An isoleucine in a proline-rich loop is the landmark of this site on the target, a DUF3299 domain-containing protein from Acetobacteraceae. Facing it is a 65-residue minibinder. Every structure here is computed, and every effect on binding is judged from a predicted interface, not measured.

Target sequence: MTARMAAMFGLVLVAAGAAAAQEGELWEPATTTAMAITGRVTFAPDRITFGNRASLPLEPAGEIPNFRAEGQRVTAALYRVTEPANPVLLRGSRLCAQGRPVRAIVVWQPPPIGAAPPGPSRAMAAFSSQTTPQEAEAAGSCGTFHYEVPQPRGPR

Starting binder: PPLTEEDGKRLMKRIRIIFAGDPELYRDFLEGADRGEPLSERVREKYPFAGRNFELLKQYYRQNA

In silico complex, binder last:
């Protein structure tokens, strides 16, 4: 009787442990605003986690071709925040103004400047609007944040 | 390869974004690059990824000297 119940609990614990091993891409903040507000970000298609461990659940929502950022046109990735919120982040800051939940995150790789090969950079913009934005400074924009992705040693 | 005028505009915008709210280090960064100086220790410590943009800015100033 008790042995059957113990076996059921053991199986549940193994499944929970496996789920906790999943990780996203690490983004190191590269600008004053990213350092002050978000800190280090862990980004996955289903969740963005900020430096103070607050997070937003995400769902991929396609691409935005010709998204305008920094005077350039890029293909950006759109993520909808499945549970809109505006959590308290570093130093009591927030991504959006008080009372404006984050509804979308747009992510792109800024093009390189000059002839240097592109580094693994990430930029994101947060929006309080559900309308698909066509540029980083579109209506409902809460700000733009820039990051560098640490490179592993060895690959060409 | 030389930086274009468009590259210069994009570079200046990126530098303004990096140093937003930090006018002292913004000025130090621009002036240091214009003078061909090494990246200041204060900038290197607070903005560990700014070095590439500093070298590009030095290149841009040299091209337009």
């Amino acid at each position: 009787m008790t042995a059957r119940m113990a076996a059921m609990f053991g199986l549940v614990l193994v499944a929970a442990g496996a789920a906790a091993a999943q990780e996203g891409e690490l983004w190191e903040p590269a600008t004053t605003t990213a350092m002050a507000i978000t800190g280090r970000v862990t980004f996955a298609p289903d969740r963005i986690t900020f430096g103070n461990r607050a997070s937003l659940p995400l769902e991929p929502a396609g691409e935005i071709p010709n998204f305008r950022a920094e005077g350039q046109r890029v293909t950006a990735a759109l993520y909808r925040v499945t549970e809109p919120a505006n959590p308290v982040l570093l130093r009591g800051s927030r991504l959006c103004a008080q009372g404006r939940p984050v509804r979308a995150i747009v992510v792109w790789q800024p093009p390189p400047i000059g002839a240097a090969p592109p580094g693994p950079s990430r930029a994101m913009a947060a929006f309080s609007s559900q309308t698909t934005p066509q540029e980083a400074e579109a209506a409902g924009s809460c700000g733009t944040f820039h990051y560098e992705v640490p490179q592993p040693r060895g690959p060409r | 390869p030389p930086l274009t005028e468009e590259d210069g505009k994009r570079l200046m915008k990126r530098i303004r974004i990096i140093f937003a709210g930090d006018p002292e280090l913004y000025r130090d960064f621009l002036e240091g690059a214009d003078r061909g100086e090494p990246l200041s220790e204060r900038v290197r410590e607070k903005y560990p990824f700014a070095g590439r943009n500093f070298e590009l800015l030095k290149q841009y100033y040299r091209q337009n000297a």

That isoleucine is the target's Ile113, met by the binder's first and fourth helices. The first helix also runs past the target's Gln72, Glu70 and Thr32, while a binder loop bearing Tyr47 and Phe49 reaches the target's Ala30 and Met35. Each mutant is made from the best binder so far, the reference, and compared with it.

## Positions 6 and 7

When aspartate in place of Glu6 and glutamate in place of Asp7 are introduced into the starting binder, predicted binding improves. In the first helix, position 6 gives up its hydrogen bond to the target's Gln72, while position 7 trades packing against the target's Ile113 for a hydrogen bond to the Gly114 backbone. Glutamate's longer reach may help, though neither mutation is tested alone. Both enter the reference.

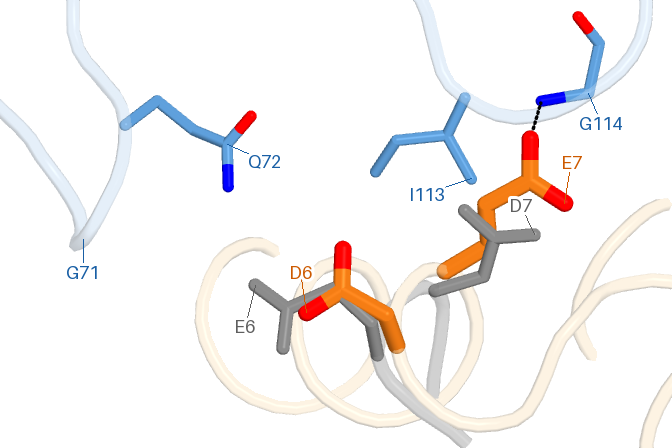
Aspartate in place of Glu6 and glutamate in place of Asp7 near the target's Gln72, Ile113 and Gly114, with old side chains gray, new ones orange and target residues blue. The close-ups each come from a single predicted structure, whose polar contacts are dashed; a bond that most other predictions lack is treated as absent in the text.

## Position 11

Arginine in place of Leu11, when put into the reference, shifts predicted binding sharply for the worse. This first-helix leucine rests against the target's Ile113, and the mutant cannot be placed reliably on the target. A charged group probably suits that greasy contact poorly.

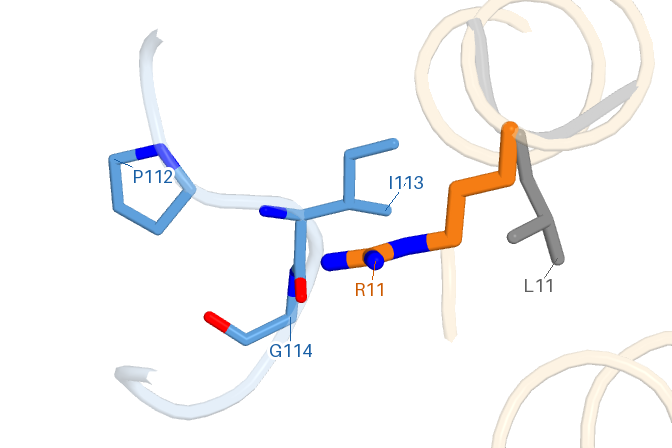
Arginine in place of Leu11, overlaid on the reference pose beside the target's Pro112, Ile113 and Gly114.

## Position 19

Tyrosine in place of Phe19: a large predicted impairment. The phenylalanine, at the end of the first helix, only grazes the target's Thr32, yet adding a hydroxyl leaves the binder without a convincing docked position. The contacts do not explain this.

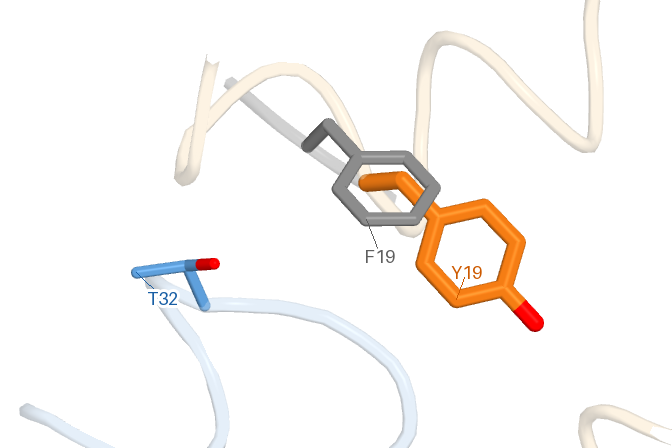
Tyrosine in place of Phe19, next to the target's Thr32.

## Positions 10 and 17

The computed outcome of glutamine in place of Arg10 with alanine in place of Ile17 is a large loss of engagement. Arg10 lies against the target's Gln72 and Ile113 and hydrogen-bonds to the backbone of Pro111 and Pro112, while Ile17 leans on the target's Glu70. The mutant's placement is uncertain. Both new side chains may fall short of their partners, but their effects cannot be separated.

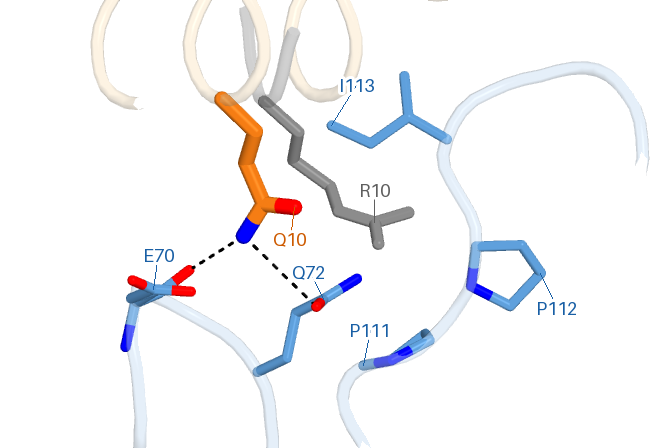
Glutamine in place of Arg10, with the target's Gln72, Pro111, Pro112 and Ile113.

## Position 49

Compared with the reference, the binder carrying isoleucine in place of Phe49 shows a steep loss of predicted affinity. The ring sits against the target's Glu28 and Glu148, and without it no dependable complex emerges. Being hydrophobic is apparently not enough here, and the ring's size or flat face may matter.

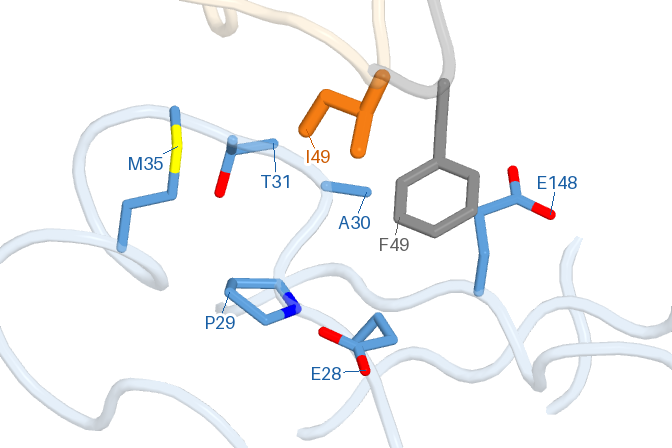
Isoleucine in place of Phe49, among the target's Glu28, Ala30, Met35 and Glu148.

## Position 56

The modelled binding outcome for aspartate in place of Leu56, set against the reference, is a loss. This fourth-helix leucine packs against the target's Ile113, which aspartate merely brushes. The binder's Glu7 and Arg52 also lose hydrogen bonds to that loop's backbone. Arg52 gains a salt bridge to the target's Glu148, and Ile17 a contact with the target's Thr31, but these seem not to repay the looser hold on the loop.

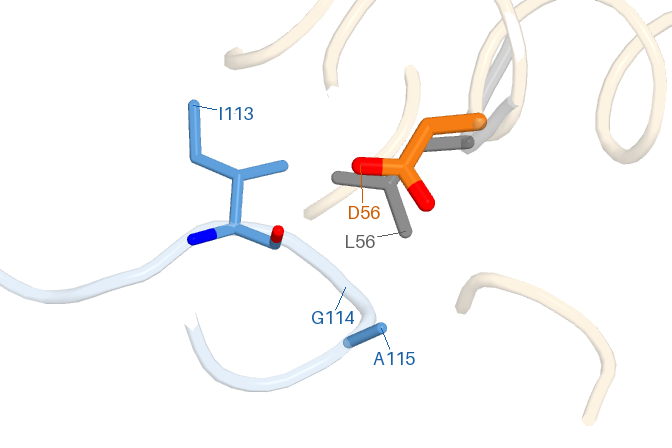
Aspartate in place of Leu56, beside the target's Ile113, Gly114 and Ala115.

## Positions 3 and 49

When methionine in place of Leu3 and asparagine in place of Phe49 are introduced, predicted binding is greatly weakened. Leu3, in the binder's opening loop, hardly reaches the target's Ile113 and Gly114, and the mutant has no clear binding mode. Losing the ring's contacts with the target's Glu28 and Glu148 is the likelier cause, though methionine may contribute.

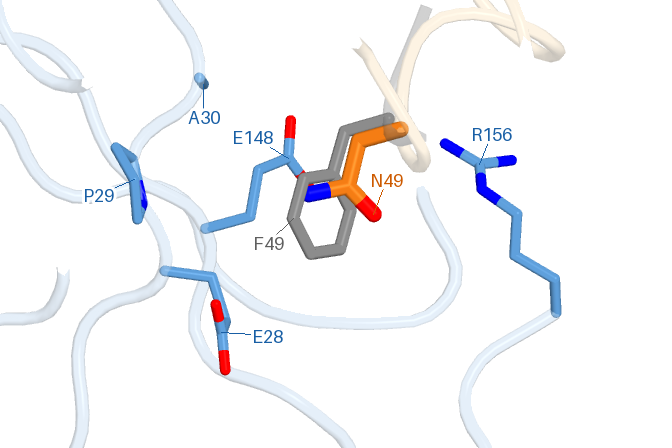
Asparagine in place of Phe49, with the target's Glu28, Ala30, Glu148 and Arg156.

## Positions 14 and 52

Glutamine in place of Arg14 and tyrosine in place of Arg52, put together into the reference, shift predicted binding very unfavorably. Gln14 still touches the target's Ile113 but cannot keep the salt bridge to Glu70. Tyr52 retains a hydrogen bond to the target's Ile113 backbone, loses the one to Ala115, and lies along Ala116 to Pro118. The binder's Leu11 and Ile17 lose their packing too, suggesting that the paired mutations unsettle the first helix.

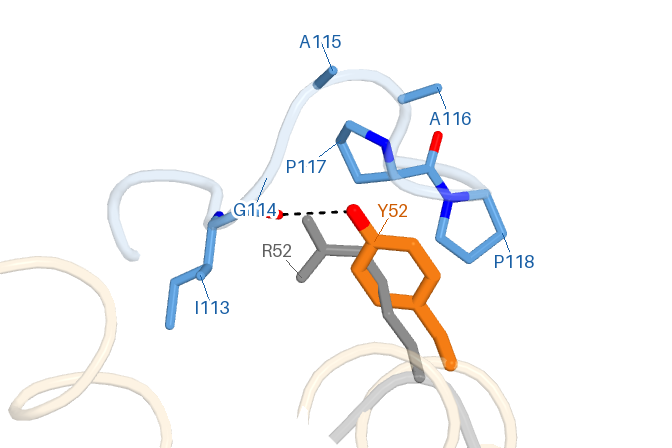
Tyrosine in place of Arg52, along the target's Ile113 to Pro118.

## Position 19 again

Threonine in place of Phe19: a predicted improvement. Threonine, like phenylalanine, only skims the target's Thr32, so the differences lie elsewhere. Arg14 now packs against the target's Glu70 and His146, and the Gly21 backbone hydrogen-bonds to the target's Thr32. Tyr47 loses its hydrogen bond to that threonine, and Phe49 leaves the target's Glu28 and Glu148, lying against Ala30, Thr31, Thr32 and Met35. Given tyrosine's result, a smaller residue may let the binder settle better. Thr19 joins Asp6 and Glu7 in the reference.

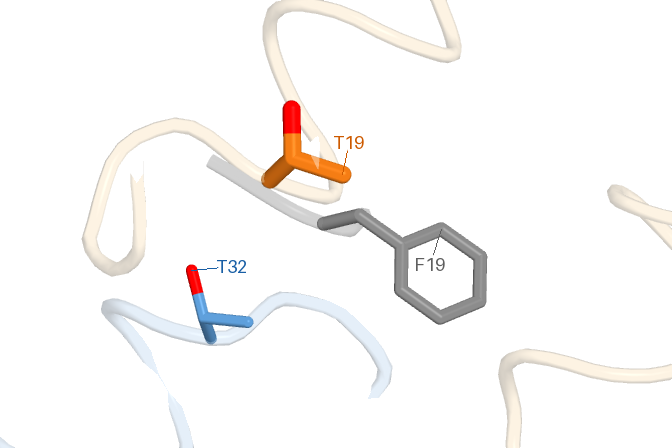
Threonine in place of Phe19, next to the target's Thr32.

## Positions 7 and 18

For methionine in place of Glu7 with tyrosine in place of Ile18, the expected outcome is a heavy loss of engagement. No trustworthy complex results. Methionine cannot reproduce a carboxylate's hydrogen bond to the target's Gly114, and a bulky ring might disturb the backbone pairing of Ile18 with the target's Thr32. Either could be responsible.

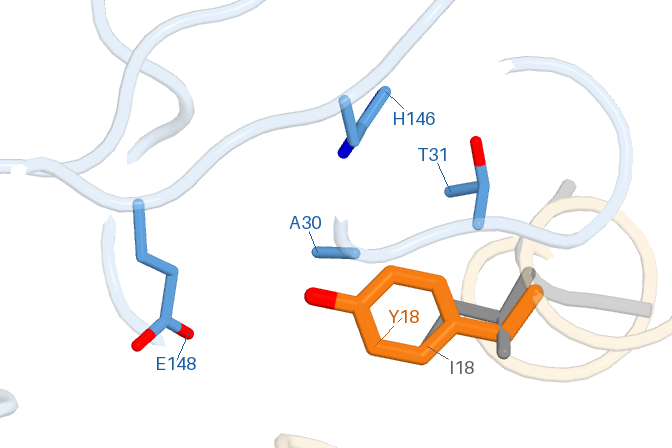
Tyrosine in place of Ile18, near the target's Ala30, Thr31, His146 and Glu148.

## Position 20

Relative to the reference, the binder with glutamine in place of Ala20 shows much lower predicted affinity. The alanine, in the loop after the first helix, scarcely meets the target's Thr32 and Thr33. Gln20 gains a backbone hydrogen bond to Thr32, but the binder's Gly21 and Asp22 lose their contacts there, and Arg14 leaves the target's His146. The longer side chain probably displaces this turn.

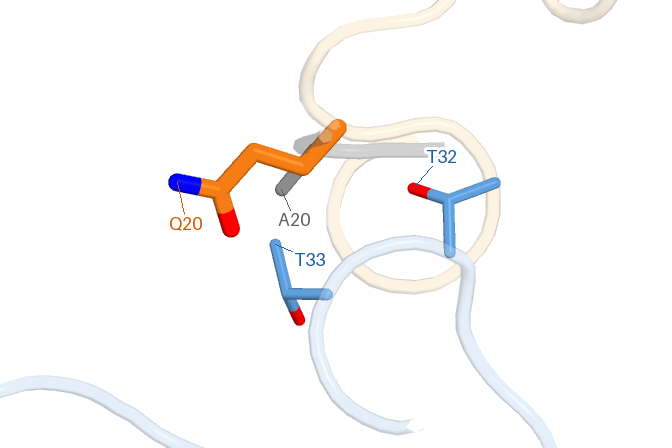
Glutamine in place of Ala20, beside the target's Thr32 and Thr33.

## Positions 11 and 49

The computed result for arginine in place of Leu11 plus threonine in place of Phe49, against the reference, is a large loss. The mutant lacks both the leucine on the target's Ile113 and the ring beside the target's Met35, and its docking is unresolved. Arg11 is very damaging alone, so this says little about threonine.

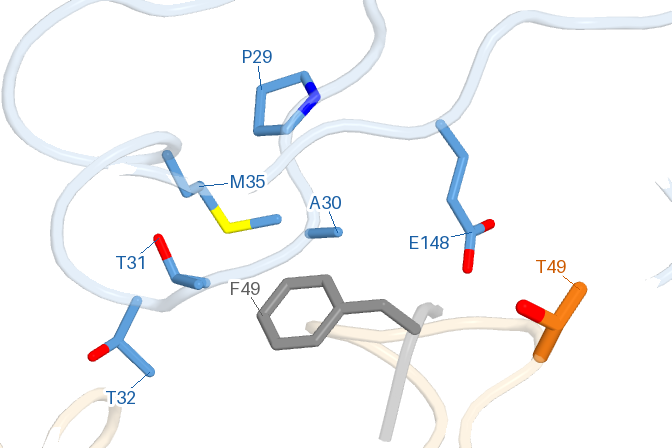
Threonine in place of Phe49, overlaid on the reference pose with the target's Ala30, Thr31, Thr32 and Met35.

## Positions 18 and 49

When phenylalanine in place of Ile18 and histidine in place of Phe49 are introduced, modelled binding falls steeply. Both original residues contact the target's Thr32, through backbone and packing respectively, and the mutant finds no well-defined seat. Crowding at 18 or a smaller, more polar ring at 49 could account for it.

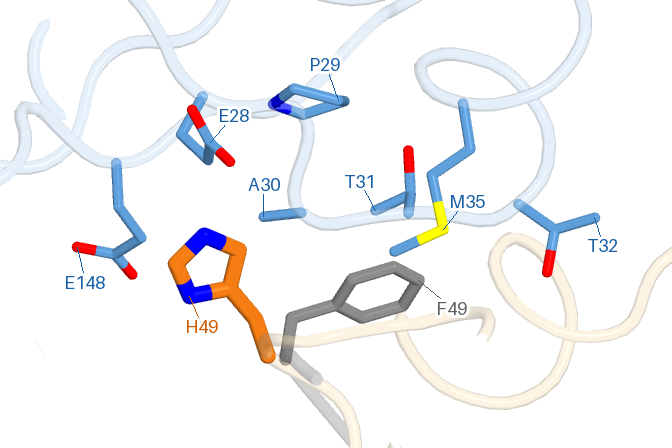
Histidine in place of Phe49, among the target's Ala30, Thr31, Thr32 and Met35.

## Positions 3 and 14

Asparagine in place of Leu3 and tyrosine in place of Arg14, added to the reference, move predicted binding far downward. Leu3 is peripheral, whereas Arg14 forms a salt bridge with the target's Glu70, hydrogen-bonds to the Pro111 backbone and lies against Ile113 and His146. The mutant's orientation is doubtful. Loss of the arginine is the natural suspect, though it is not isolated.

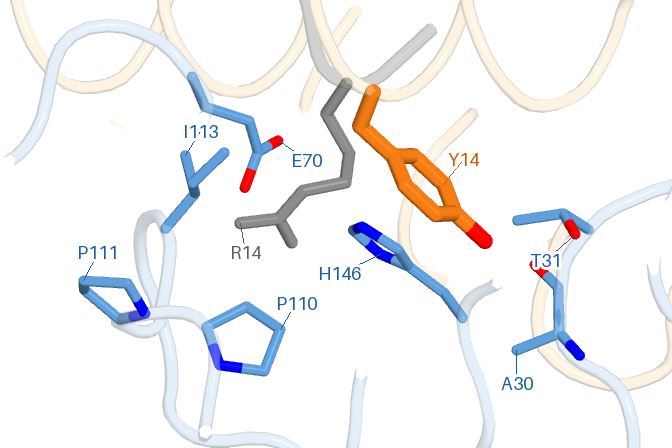
Tyrosine in place of Arg14, overlaid on the reference pose with the target's Glu70, Pro111, Ile113 and His146.

## Positions 3 and 20

Glycine in place of Leu3 with leucine in place of Ala20: a severe predicted impairment. Neither original residue has much contact with the target, so lost contacts hardly explain why no credible complex appears. Leucine may crowd the turn by the target's Thr32, as glutamine seems to, or glycine may loosen the binder's opening loop.

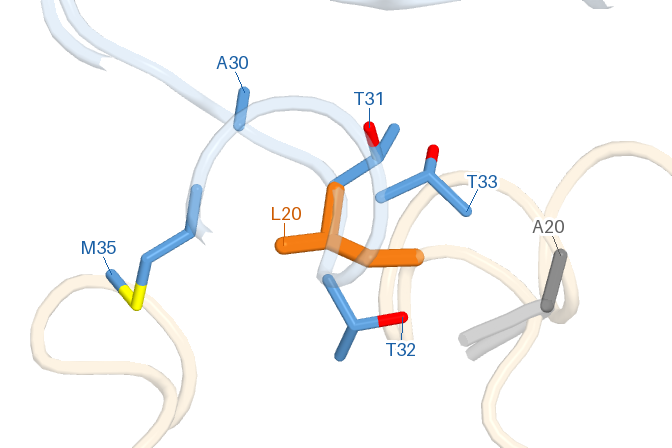
Leucine in place of Ala20, overlaid on the reference pose near the target's Thr32, Thr33 and Met35.

## Positions 10 and 56

The predicted outcome of phenylalanine in place of Arg10 with tyrosine in place of Leu56 is a major loss of engagement. Both original side chains lie against the target's Ile113, and the mutant cannot be docked with any assurance. A phenyl ring cannot donate hydrogen bonds to the target's Pro111 and Pro112, and tyrosine may fit less well than leucine.

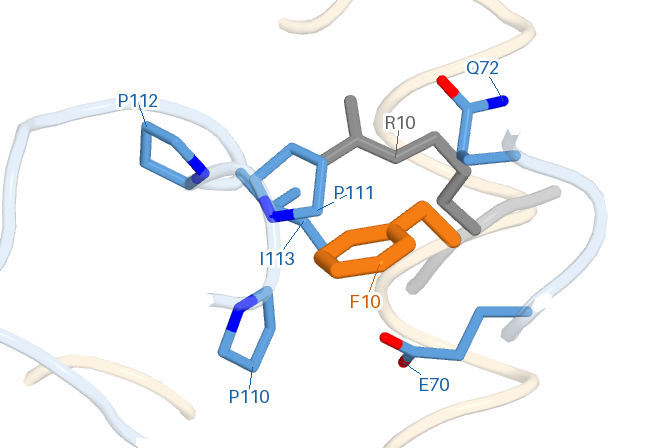
Phenylalanine in place of Arg10, overlaid on the reference pose with the target's Gln72, Pro111, Pro112 and Ile113.

## What the target wants

The best design carries Asp6, Glu7 and Thr19. It is predicted to bind far better than the starting binder, through a confidently modelled interface.

Final binder: PPLTEDEGKRLMKRIRIITAGDPELYRDFLEGADRGEPLSERVREKYPFAGRNFELLKQYYRQNA

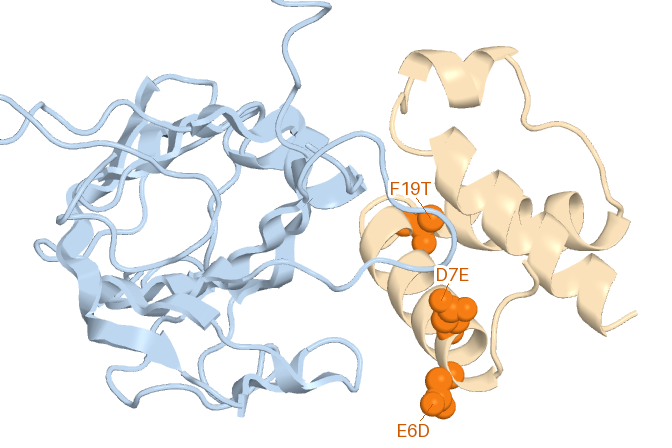
The whole final complex, with the target pale blue, the binder pale orange and the side chains that differ from the start as orange spheres.

The predictions favor a binder that surrounds the target's Ile113 with nonpolar packing, from Leu11 and Leu56, while hydrogen-bonding to the neighboring backbone through Glu7, Arg10 and Arg14. Arginine seems apt at 10 and 14 because its stem packs while its tip donates hydrogen bonds, and at 14 it also pairs with the target's Glu70, although both positions change only in double mutants. Around the target's Thr32, the predictions favor phenylalanine at binder position 49 and backbone hydrogen bonds from Ile18 and Gly21, with small residues between them, threonine at 19 and alanine at 20.

They argue most directly against arginine at 11, aspartate at 56, isoleucine at 49, and added bulk at 19 or 20, where even residues that scarcely meet the target appear to govern how their neighbors sit.